# Side-chain changes in a nanobody directed at arsenate reductase

The chemical problem at this site on arsenate reductase from Flavobacteriales is a mixed surface. Aliphatic side chains lie among charged groups, glutamines and a glycine-rich turn, so a binder must cover nonpolar patches while compensating polar groups for the water they lose. The binder here is a nanobody (VHH). Every structure and outcome is computed, and nothing about binding has been measured.

Target sequence: MKNITILHNPKCTKSRCVLDWLSQNSYQIDIKEYMKIPLSAEELKTVLRQLILKPKDILRSKEKDYIDFVRGNYNNDEELIHFMIRFPKLIERPIVLWQGGGVLARPLENLVNELQQNK

Starting nanobody sequence: QVQLVESGGGLVQAGGSLRLSCAASGFISSIDNMAWYRQAPGKEREWVAAIRLTSGLTRYADSVKGRFTISRDNAKNTVYLQMNSLKPEDTAVYYCNVIRFINVFTSTEYWGQGTQVTVSA

Predicted starting complex, target first:
């Protein structure tokens, strides 16, 4: 496993910590700053399939945007995904992806454990 | 180019068990995830369980945790769904699903024809 993609928010301490760990361990890193260049709905669906998670599992439900605009206004996962694309702050981070897999690297140990199993 | 064949469905009384199989064939060299979905009459198709074929990582819908077990036989490119303690609300057509990732943002998805599971009260 040589190429790793990180869905990165540079304003997030945990996201920076994971990026630093990847750099120190000689991974080739593709950085996706999803707050600057948003994912499409289809891209987020694929990410969720890589993680084997539902949108609620990576939802930052304490964010003001969720509380003010999204809570109570969706009936299914498809609708929630569209809100998370519209409000990218709602996406939990960092997410680390590779060919055929991925993890929500929160905490960092989730990533370390996955990469040791897939080495 | 991937063919999926489900089997193992049938009629069973509440509290009983069934084991579903899904065999993948065709161009299978980079299948990444296999999953089970189900669709009851008049309802949307819902996810039930998934397995990452490389690591064996499994996940389950809350409604089936502790009762259903997904497992794999990589040599046969087959996954199984062991369904125990079946309830009438488990009645549905069960579909096998396969995902092949082109890259981390793009995938191709394949579906089987489905197998009927009926749980009588």

Numbering is sequential along each chain and follows no antibody scheme. All changes are in the binder, and each step is compared with the parent sequence, the best design up to that point.

1. Phenylalanine goes in place of both Leu57 in CDR2, which grazes target Ile52, and Asn103 in CDR3, which grazes target Thr46, Gln50 and Gln99. The variant is far inferior by the score and is dropped. Phe57 rests against target Ile52, but Phe103 finds no steady partner, and the neighbouring binder residues Val104 and Phe105 lose packing with target Trp98, Thr5 and Lys32. A disturbed CDR3 is a plausible cause, although neither change is isolated.

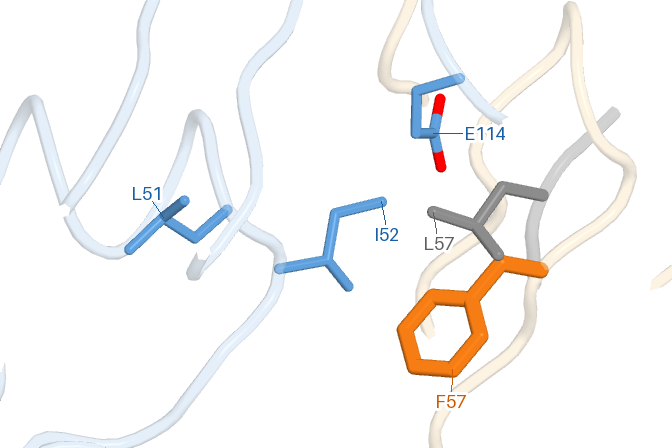
Phenylalanine (new, orange) in place of Leu57 (old, gray), with target Leu51, Ile52 and Glu114 in blue. Dashes in these pictures mark polar contacts in a single prediction; the text follows the consensus of the predictions, so the two can differ.

2. Tyrosine is tried in place of Arg52, a CDR2 residue that hydrogen-bonds to the backbone of target Gln50, Gly100 and Gly102 and lies against target Ile52. By the score the result is far inferior, so the parent sequence stands. Tyr52 keeps only the contacts with target Gln50 and Ile52, while binder Asn33 and Ser107 lose their bonds to target Arg49. A hydroxyl probably cannot bridge separate backbone segments as the guanidinium group does.

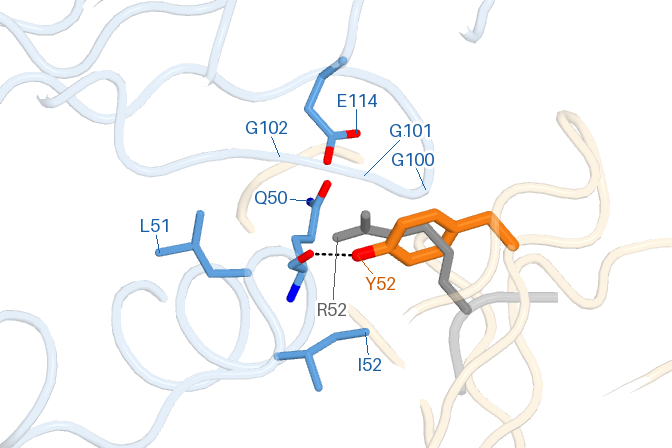
Tyrosine in place of Arg52, with target Gln50, Ile52, Gly100 and Gly102.

3. This step puts glycine in place of Ser107 in CDR3, whose hydrogen-bond partner is target Arg49. The two designs are about level by the score, and the serine stays. Gly107 only brushes target Thr46, but binder Asn97 and the backbone of binder Asn33 gain bonds to target Arg49, which may offset the loss.

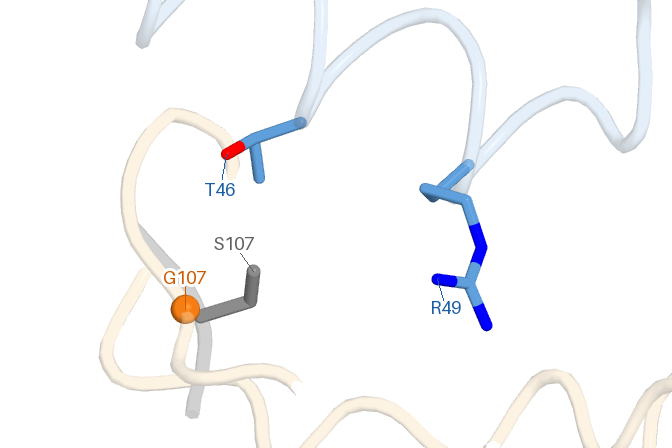
Glycine in place of Ser107, with target Thr46 and Arg49.

4. Asparagine enters CDR1 in place of Ile31, which has no lasting contact with the target. This design is superior by the score and becomes the parent sequence. Asn31 settles against target Gln99, binder Ala50 meets target Ile52, and binder Arg52 meets target Gly101, although binder Ser107 releases target Arg49. An amide probably suits this polar loop better than a hydrocarbon, and a shifted pose may contribute.

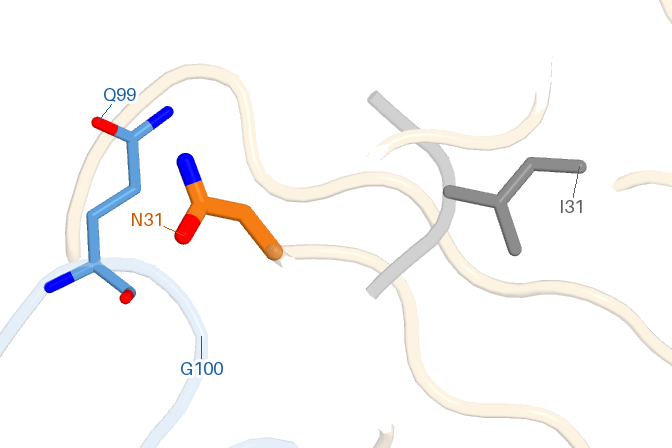
Asparagine in place of Ile31 near target Gln99 and Gly100, with the old binder overlaid on the new pose.

5. Threonine in place of Leu57 is paired with phenylalanine in place of Ile99. The leucine now skims target Glu114, and the isoleucine, in CDR3, leans on target Arg49. The pair proves far inferior by the score and is discarded. Thr57 grazes target Ile52, Phe99 covers target Thr46 and Arg49, and binder Arg52 takes over from Ala50 against target Ile52. These contacts do not explain so large a decline.

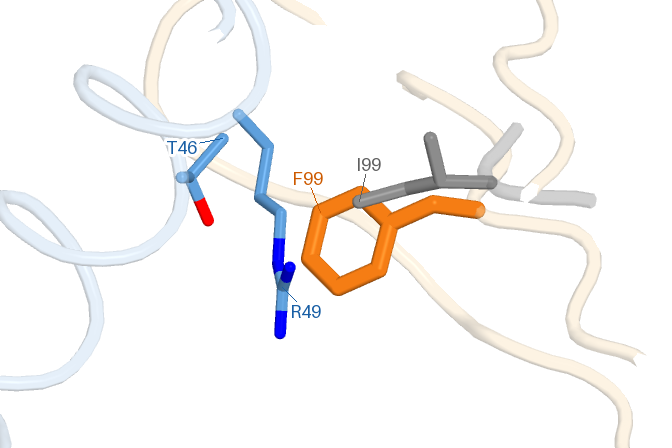
Phenylalanine in place of Ile99, with target Thr46 and Arg49.

6. Histidine goes in place of Asn33 in CDR1, and tryptophan in place of Ile102 in CDR3. Asn33 hydrogen-bonds to the backbone of target Arg49, while Ile102 bonds through its own backbone to target Gln99. The outcome is superior by the score, and both changes are carried forward. His33 keeps the old bond, adds one to the backbone of target Gly100, and fits against target Gln50, Ile52 and Gly100. Trp102 simply preserves the backbone bond, and binder Val104 and Ser107 regain bonds to target Gln50 and Arg49, respectively. The imidazole, offering both a flat face and polar nitrogens, may be responsible, but the tryptophan cannot be excluded.

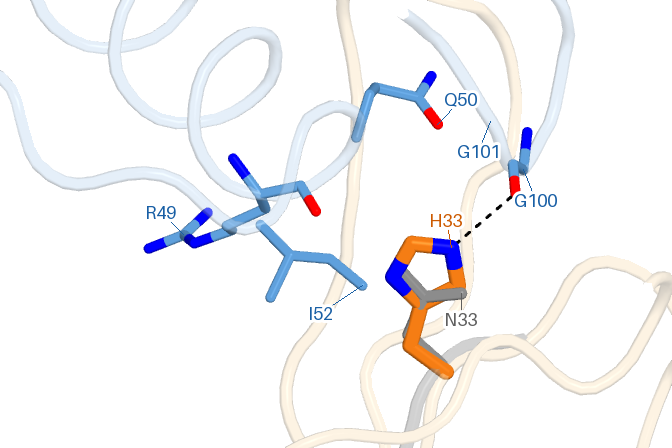
Histidine in place of Asn33, with target Arg49, Gln50, Ile52 and Gly100.

7. Alanine in place of His33 accompanies serine in place of Thr54. The histidine links target Arg49 and Gly100, whereas the CDR2 threonine lightly touches target Gly100 and Asn118. By the score this variant is inferior, and neither change is kept. Ser54 makes the same faint contacts, Ala33 makes no steady ones, and binder Ala50 leaves target Ile52. Removal of the ring seems the likelier cause, though this step cannot separate the two.

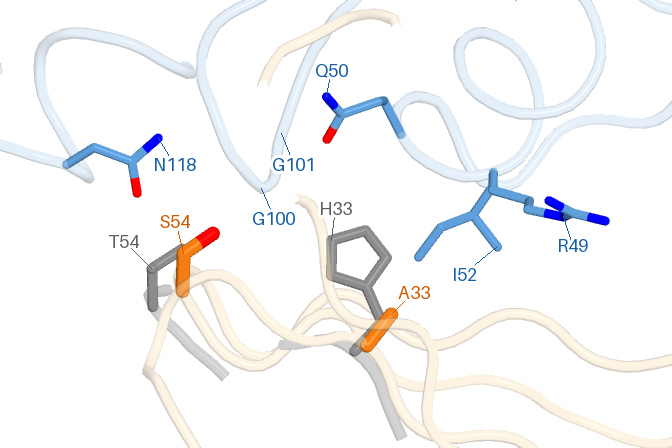
Alanine in place of His33 and serine in place of Thr54, with target Arg49, Gly100 and Asn118.

8. CDR3 receives proline in place of Ile99 and tyrosine in place of Phe101. Both old residues lie against target Arg49, and Phe101 also covers target Thr46, Gln50 and Gly100 while its backbone bonds to target Gln99. The design is far inferior by the score and is set aside. Neither new residue packs against target Arg49, the backbone bond disappears, and binder Asn31 and His33 lose contacts, despite a new salt bridge from binder Asp62 to target Lys56. Either the constrained proline backbone or the added hydroxyl could displace the loop.

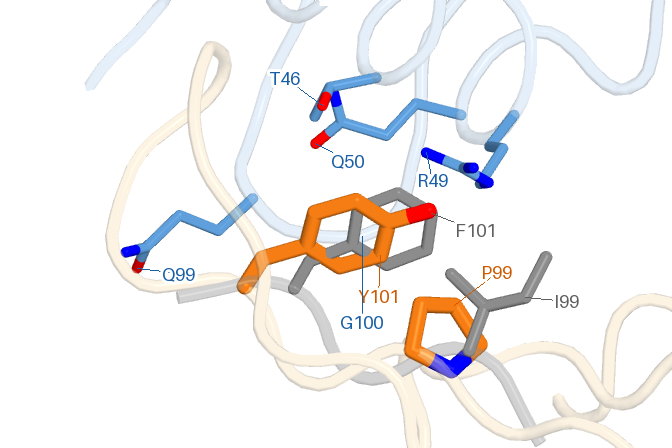
Proline in place of Ile99 and tyrosine in place of Phe101, with target Thr46, Arg49, Gln50 and Gln99.

9. Aspartate is introduced in place of Ser55, a CDR2 residue just within reach of target Asn118. The change is inferior by the score and is not retained. Asp55 sits near target Glu114, while binder Arg52 loses contacts with target Gln50 and Gly101, and binder His33 loses packing with target Gly100. Repulsion between the carboxylates probably unsettles this region.

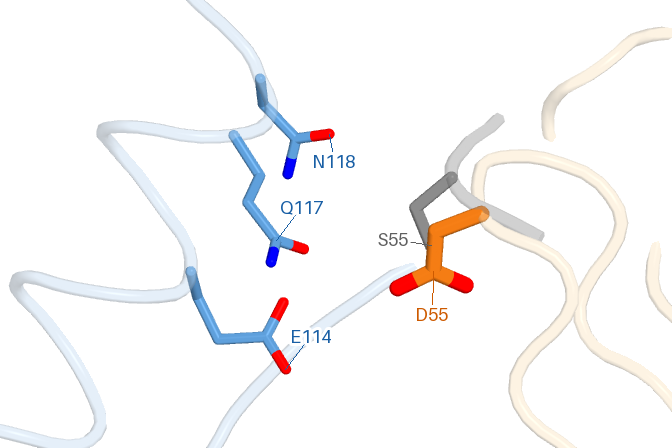
Aspartate in place of Ser55, with target Glu114, Gln117 and Asn118.

10. Tyrosine goes in place of Arg59, which rests on target Ile52 from CDR2, and glutamate in place of Phe101, the ring over target Thr46, Arg49, Gln50 and Gly100. Far inferior by the score, the variant is dropped. Tyr59 keeps its packing and bonds to target Glu114. Glu101 bonds to target Gln50 and Gly100 but uncovers Thr46 and Arg49, and binder His33, Trp102 and Val104 lose hydrogen bonds. The new polar contacts may not repay the lost packing and the desolvation of a charge, though the tyrosine could share the blame.

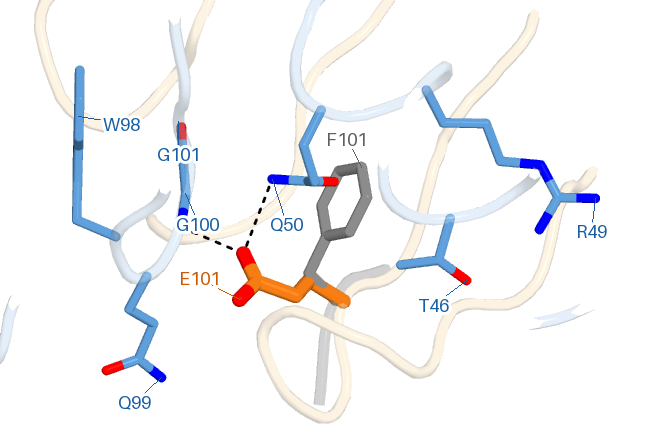
Glutamate in place of Phe101, with target Thr46, Arg49, Gln50 and Gly100.

11. Alanine in place of His33 is now tested alone, at the position that contacts target Arg49, Gln50, Ile52 and Gly100. The result is inferior by the score, and the histidine remains. Ala33 has no persistent partner and other contacts are unchanged, which suggests that the histidine's own bonds and packing matter. Its removal would be enough to account for step 7.

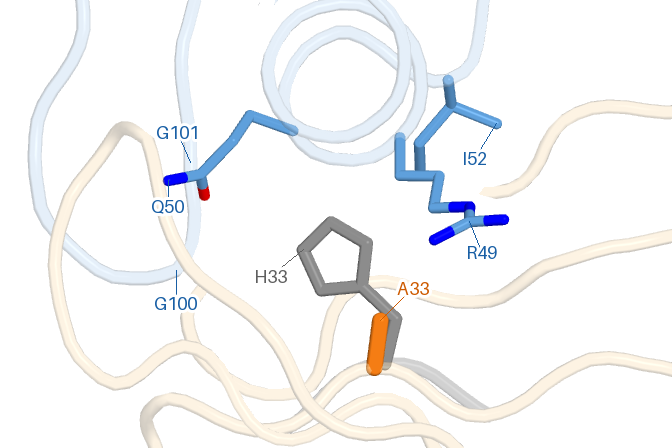
Alanine in place of His33, with target Arg49, Gln50, Ile52 and Gly100.

12. Tyrosine is put in place of Arg52 in the current parent sequence, where the arginine bonds to the backbone of target Gln50 and Gly102, lies against Gly101 and forms a salt bridge with Glu114. By the score the design is far inferior, and it is rejected. Tyr52 merely rests on target Ile52, and binder His33 loses its bond to target Arg49. Binder Arg59 takes over the salt bridge, so charge pairing alone apparently cannot replace the backbone bonds.

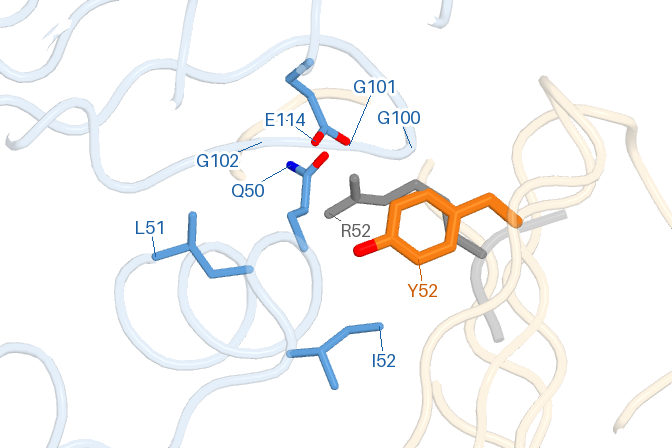
Tyrosine in place of Arg52, with target Gln50, Ile52, Gly102 and Glu114.

13. Lysine goes in place of both Arg52, with its backbone bonds and salt bridge, and Arg59, which lies on target Ile52. This variant is inferior by the score, leaving the parent sequence unchanged. Both lysines contact target Ile52, Lys52 pairs with target Glu114, and Lys59 bonds to the backbone of target Leu51. The bonds to target Gln50 and Gly102 are gone, suggesting that an amine preserves arginine's charge without its bonding geometry, although the changes are not separated.

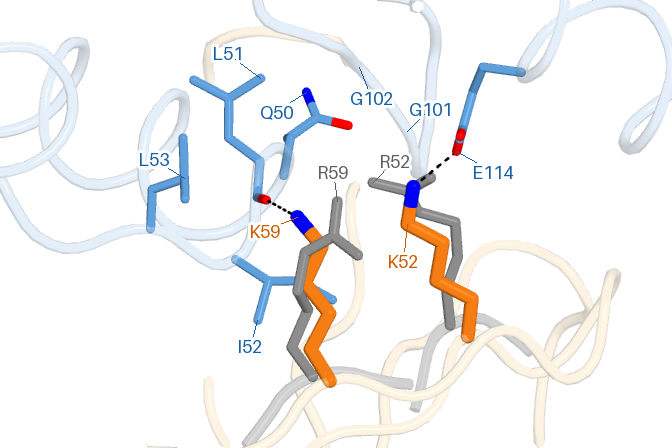
Lysine in place of Arg52 and Arg59, with target Gln50, Leu51, Ile52 and Glu114.

14. Serine in place of Thr54 is combined with glycine in place of Ser107. Thr54 skims target Gly100 and Asn118, and Ser107 now hydrogen-bonds to target Thr46 and Arg49. The combination is superior by the score and becomes the parent sequence. Ser54 grazes target Gly100 and Gly107 grazes target Thr46, while target Arg49 gains a bond from binder Asn97 and loses packing with binder Glu109. Smaller residues may let the loops settle, but the contacts give no clear explanation. Glycine alone is neutral in step 3, on an earlier parent sequence, so credit remains unassigned.

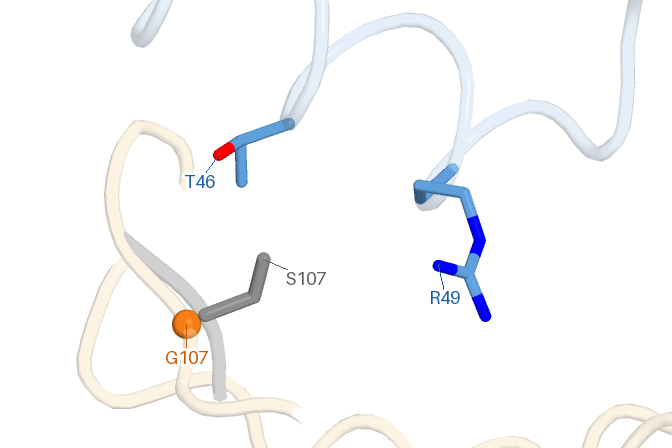
Glycine in place of Ser107, beside target Thr46 and Arg49.

15. Tryptophan in place of Phe101 comes with glycine in place of Thr106, both in CDR3. Phe101 covers target Thr46, Arg49, Gln50 and Gly100, and Thr106 only brushes target Thr46. The pair is far inferior by the score and is not adopted. Trp101 keeps the old contacts and adds packing with target Gln99, but binder Phe105 loses target Leu7 and Leu39 and its backbone bond to target Thr46. The larger ring or the more flexible backbone may draw Phe105 off its hydrophobic patch.

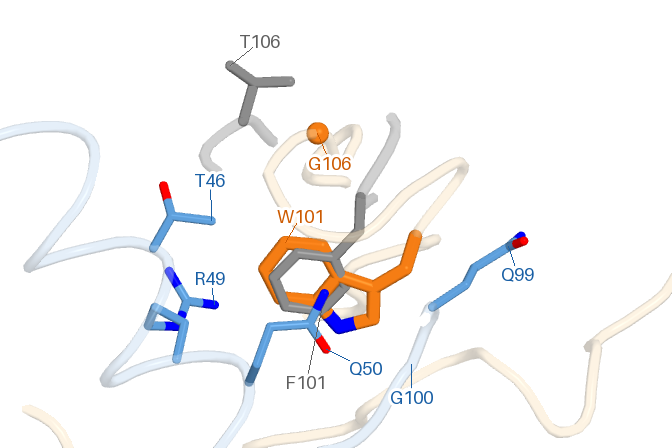
Tryptophan in place of Phe101 and glycine in place of Thr106, with target Thr46, Arg49 and Gln99.

16. Tyrosine in place of Arg52 is joined by leucine in place of Asn103. Arg52 engages target Gln50, Gly100 to Gly102 and Glu114, and the Asn103 backbone bonds to target Gln50. By the score the variant is far inferior, and it is discarded. The complex cannot be modelled reliably, so no new contacts can be described. The result agrees with the earlier tyrosine steps, and the leucine's effect is unknown.

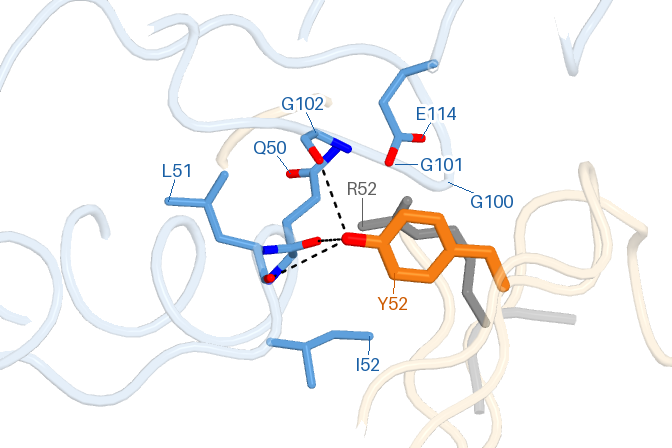
Tyrosine in place of Arg52, with target Gln50, Gly100 to Gly102 and Glu114.

17. Arginine is tried in place of Ser55, which has only a glancing contact with target Asn118. The design is far inferior by the score, so the serine stays. Arg55 forms a salt bridge with target Glu114 and a hydrogen bond to target Gln117, contacts that do not explain the decline. Since aspartate also fares poorly, the position may prefer a small, neutral residue.

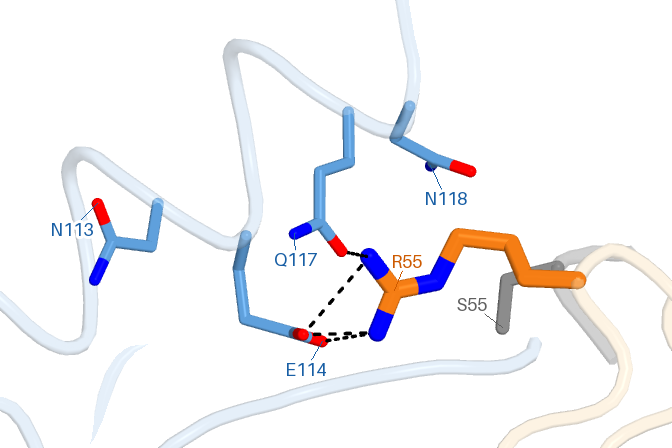
Arginine in place of Ser55, with target Glu114, Gln117 and Asn118.

18. Alanine goes in place of Arg52, which ties target Gln50 to the glycine turn and Glu114, and isoleucine in place of Leu57, which skims target Glu114. The result is inferior by the score and is not kept. Both new residues touch the target only faintly, binder Ala50 leaves target Ile52, and binder Phe105 gains target Thr5. The missing arginine bonds are the likely cause, though not isolated here. The decline is smaller than with tyrosine, hinting that a rigid ring carries an extra steric cost.

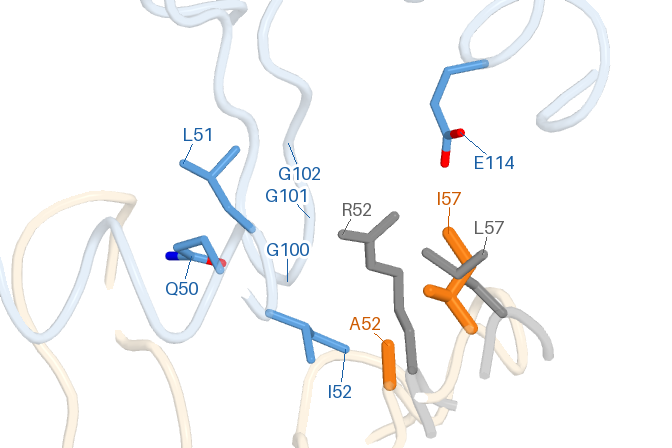
Alanine in place of Arg52 and isoleucine in place of Leu57, with target Gln50, Ile52 and Glu114.

The best design is that of step 14, which carries Asn31, His33, Ser54, Trp102 and Gly107. It is far superior to the starting nanobody by the score, and its interface is predicted with confidence.

Final sequence: QVQLVESGGGLVQAGGSLRLSCAASGFISSNDHMAWYRQAPGKEREWVAAIRLSSGLTRYADSVKGRFTISRDNAKNTVYLQMNSLKPEDTAVYYCNVIRFWNVFTGTEYWGQGTQVTVSA

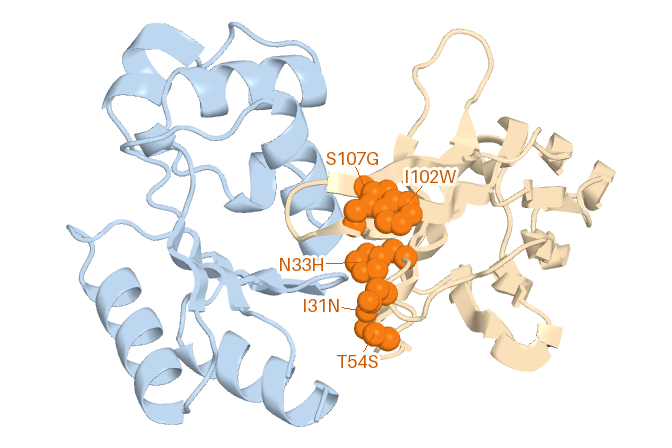
The final complex, with the target pale blue, the binder pale orange and side chains that differ from the start as orange spheres.

The predictions favor a binder that bridges the target's backbone at Arg49 and Gln50 and its turn at Gly100 to Gly102. Arginine at binder position 52 does this while pairing with target Glu114, and histidine at binder position 33 combines such bonds with ring packing. Asparagine at binder position 31 suits the adjacent target Gln99.

In CDR3, the favored designs keep Ile99 and Phe101 against the target helix around Arg49, a residue also held by binder Asn97 and Glu109. Binder Val104 covers target Leu97 and Trp98, and binder Phe105 covers target Leu7, Leu39 and Val47. These patches appear to call for hydrophobic side chains, although neither binder residue is varied. Small residues suit the margins at binder positions 54, 55 and 107.

The predictions disfavor tyrosine at binder position 52, alanine at 33, and aspartate or arginine at 55. Every variant altering binder position 57, 59, 99, 101 or 103 is also inferior, but that evidence comes only from paired changes. An added salt bridge or a larger ring does not by itself imply stronger predicted binding, particularly when existing backbone bonds or CDR3 packing are lost.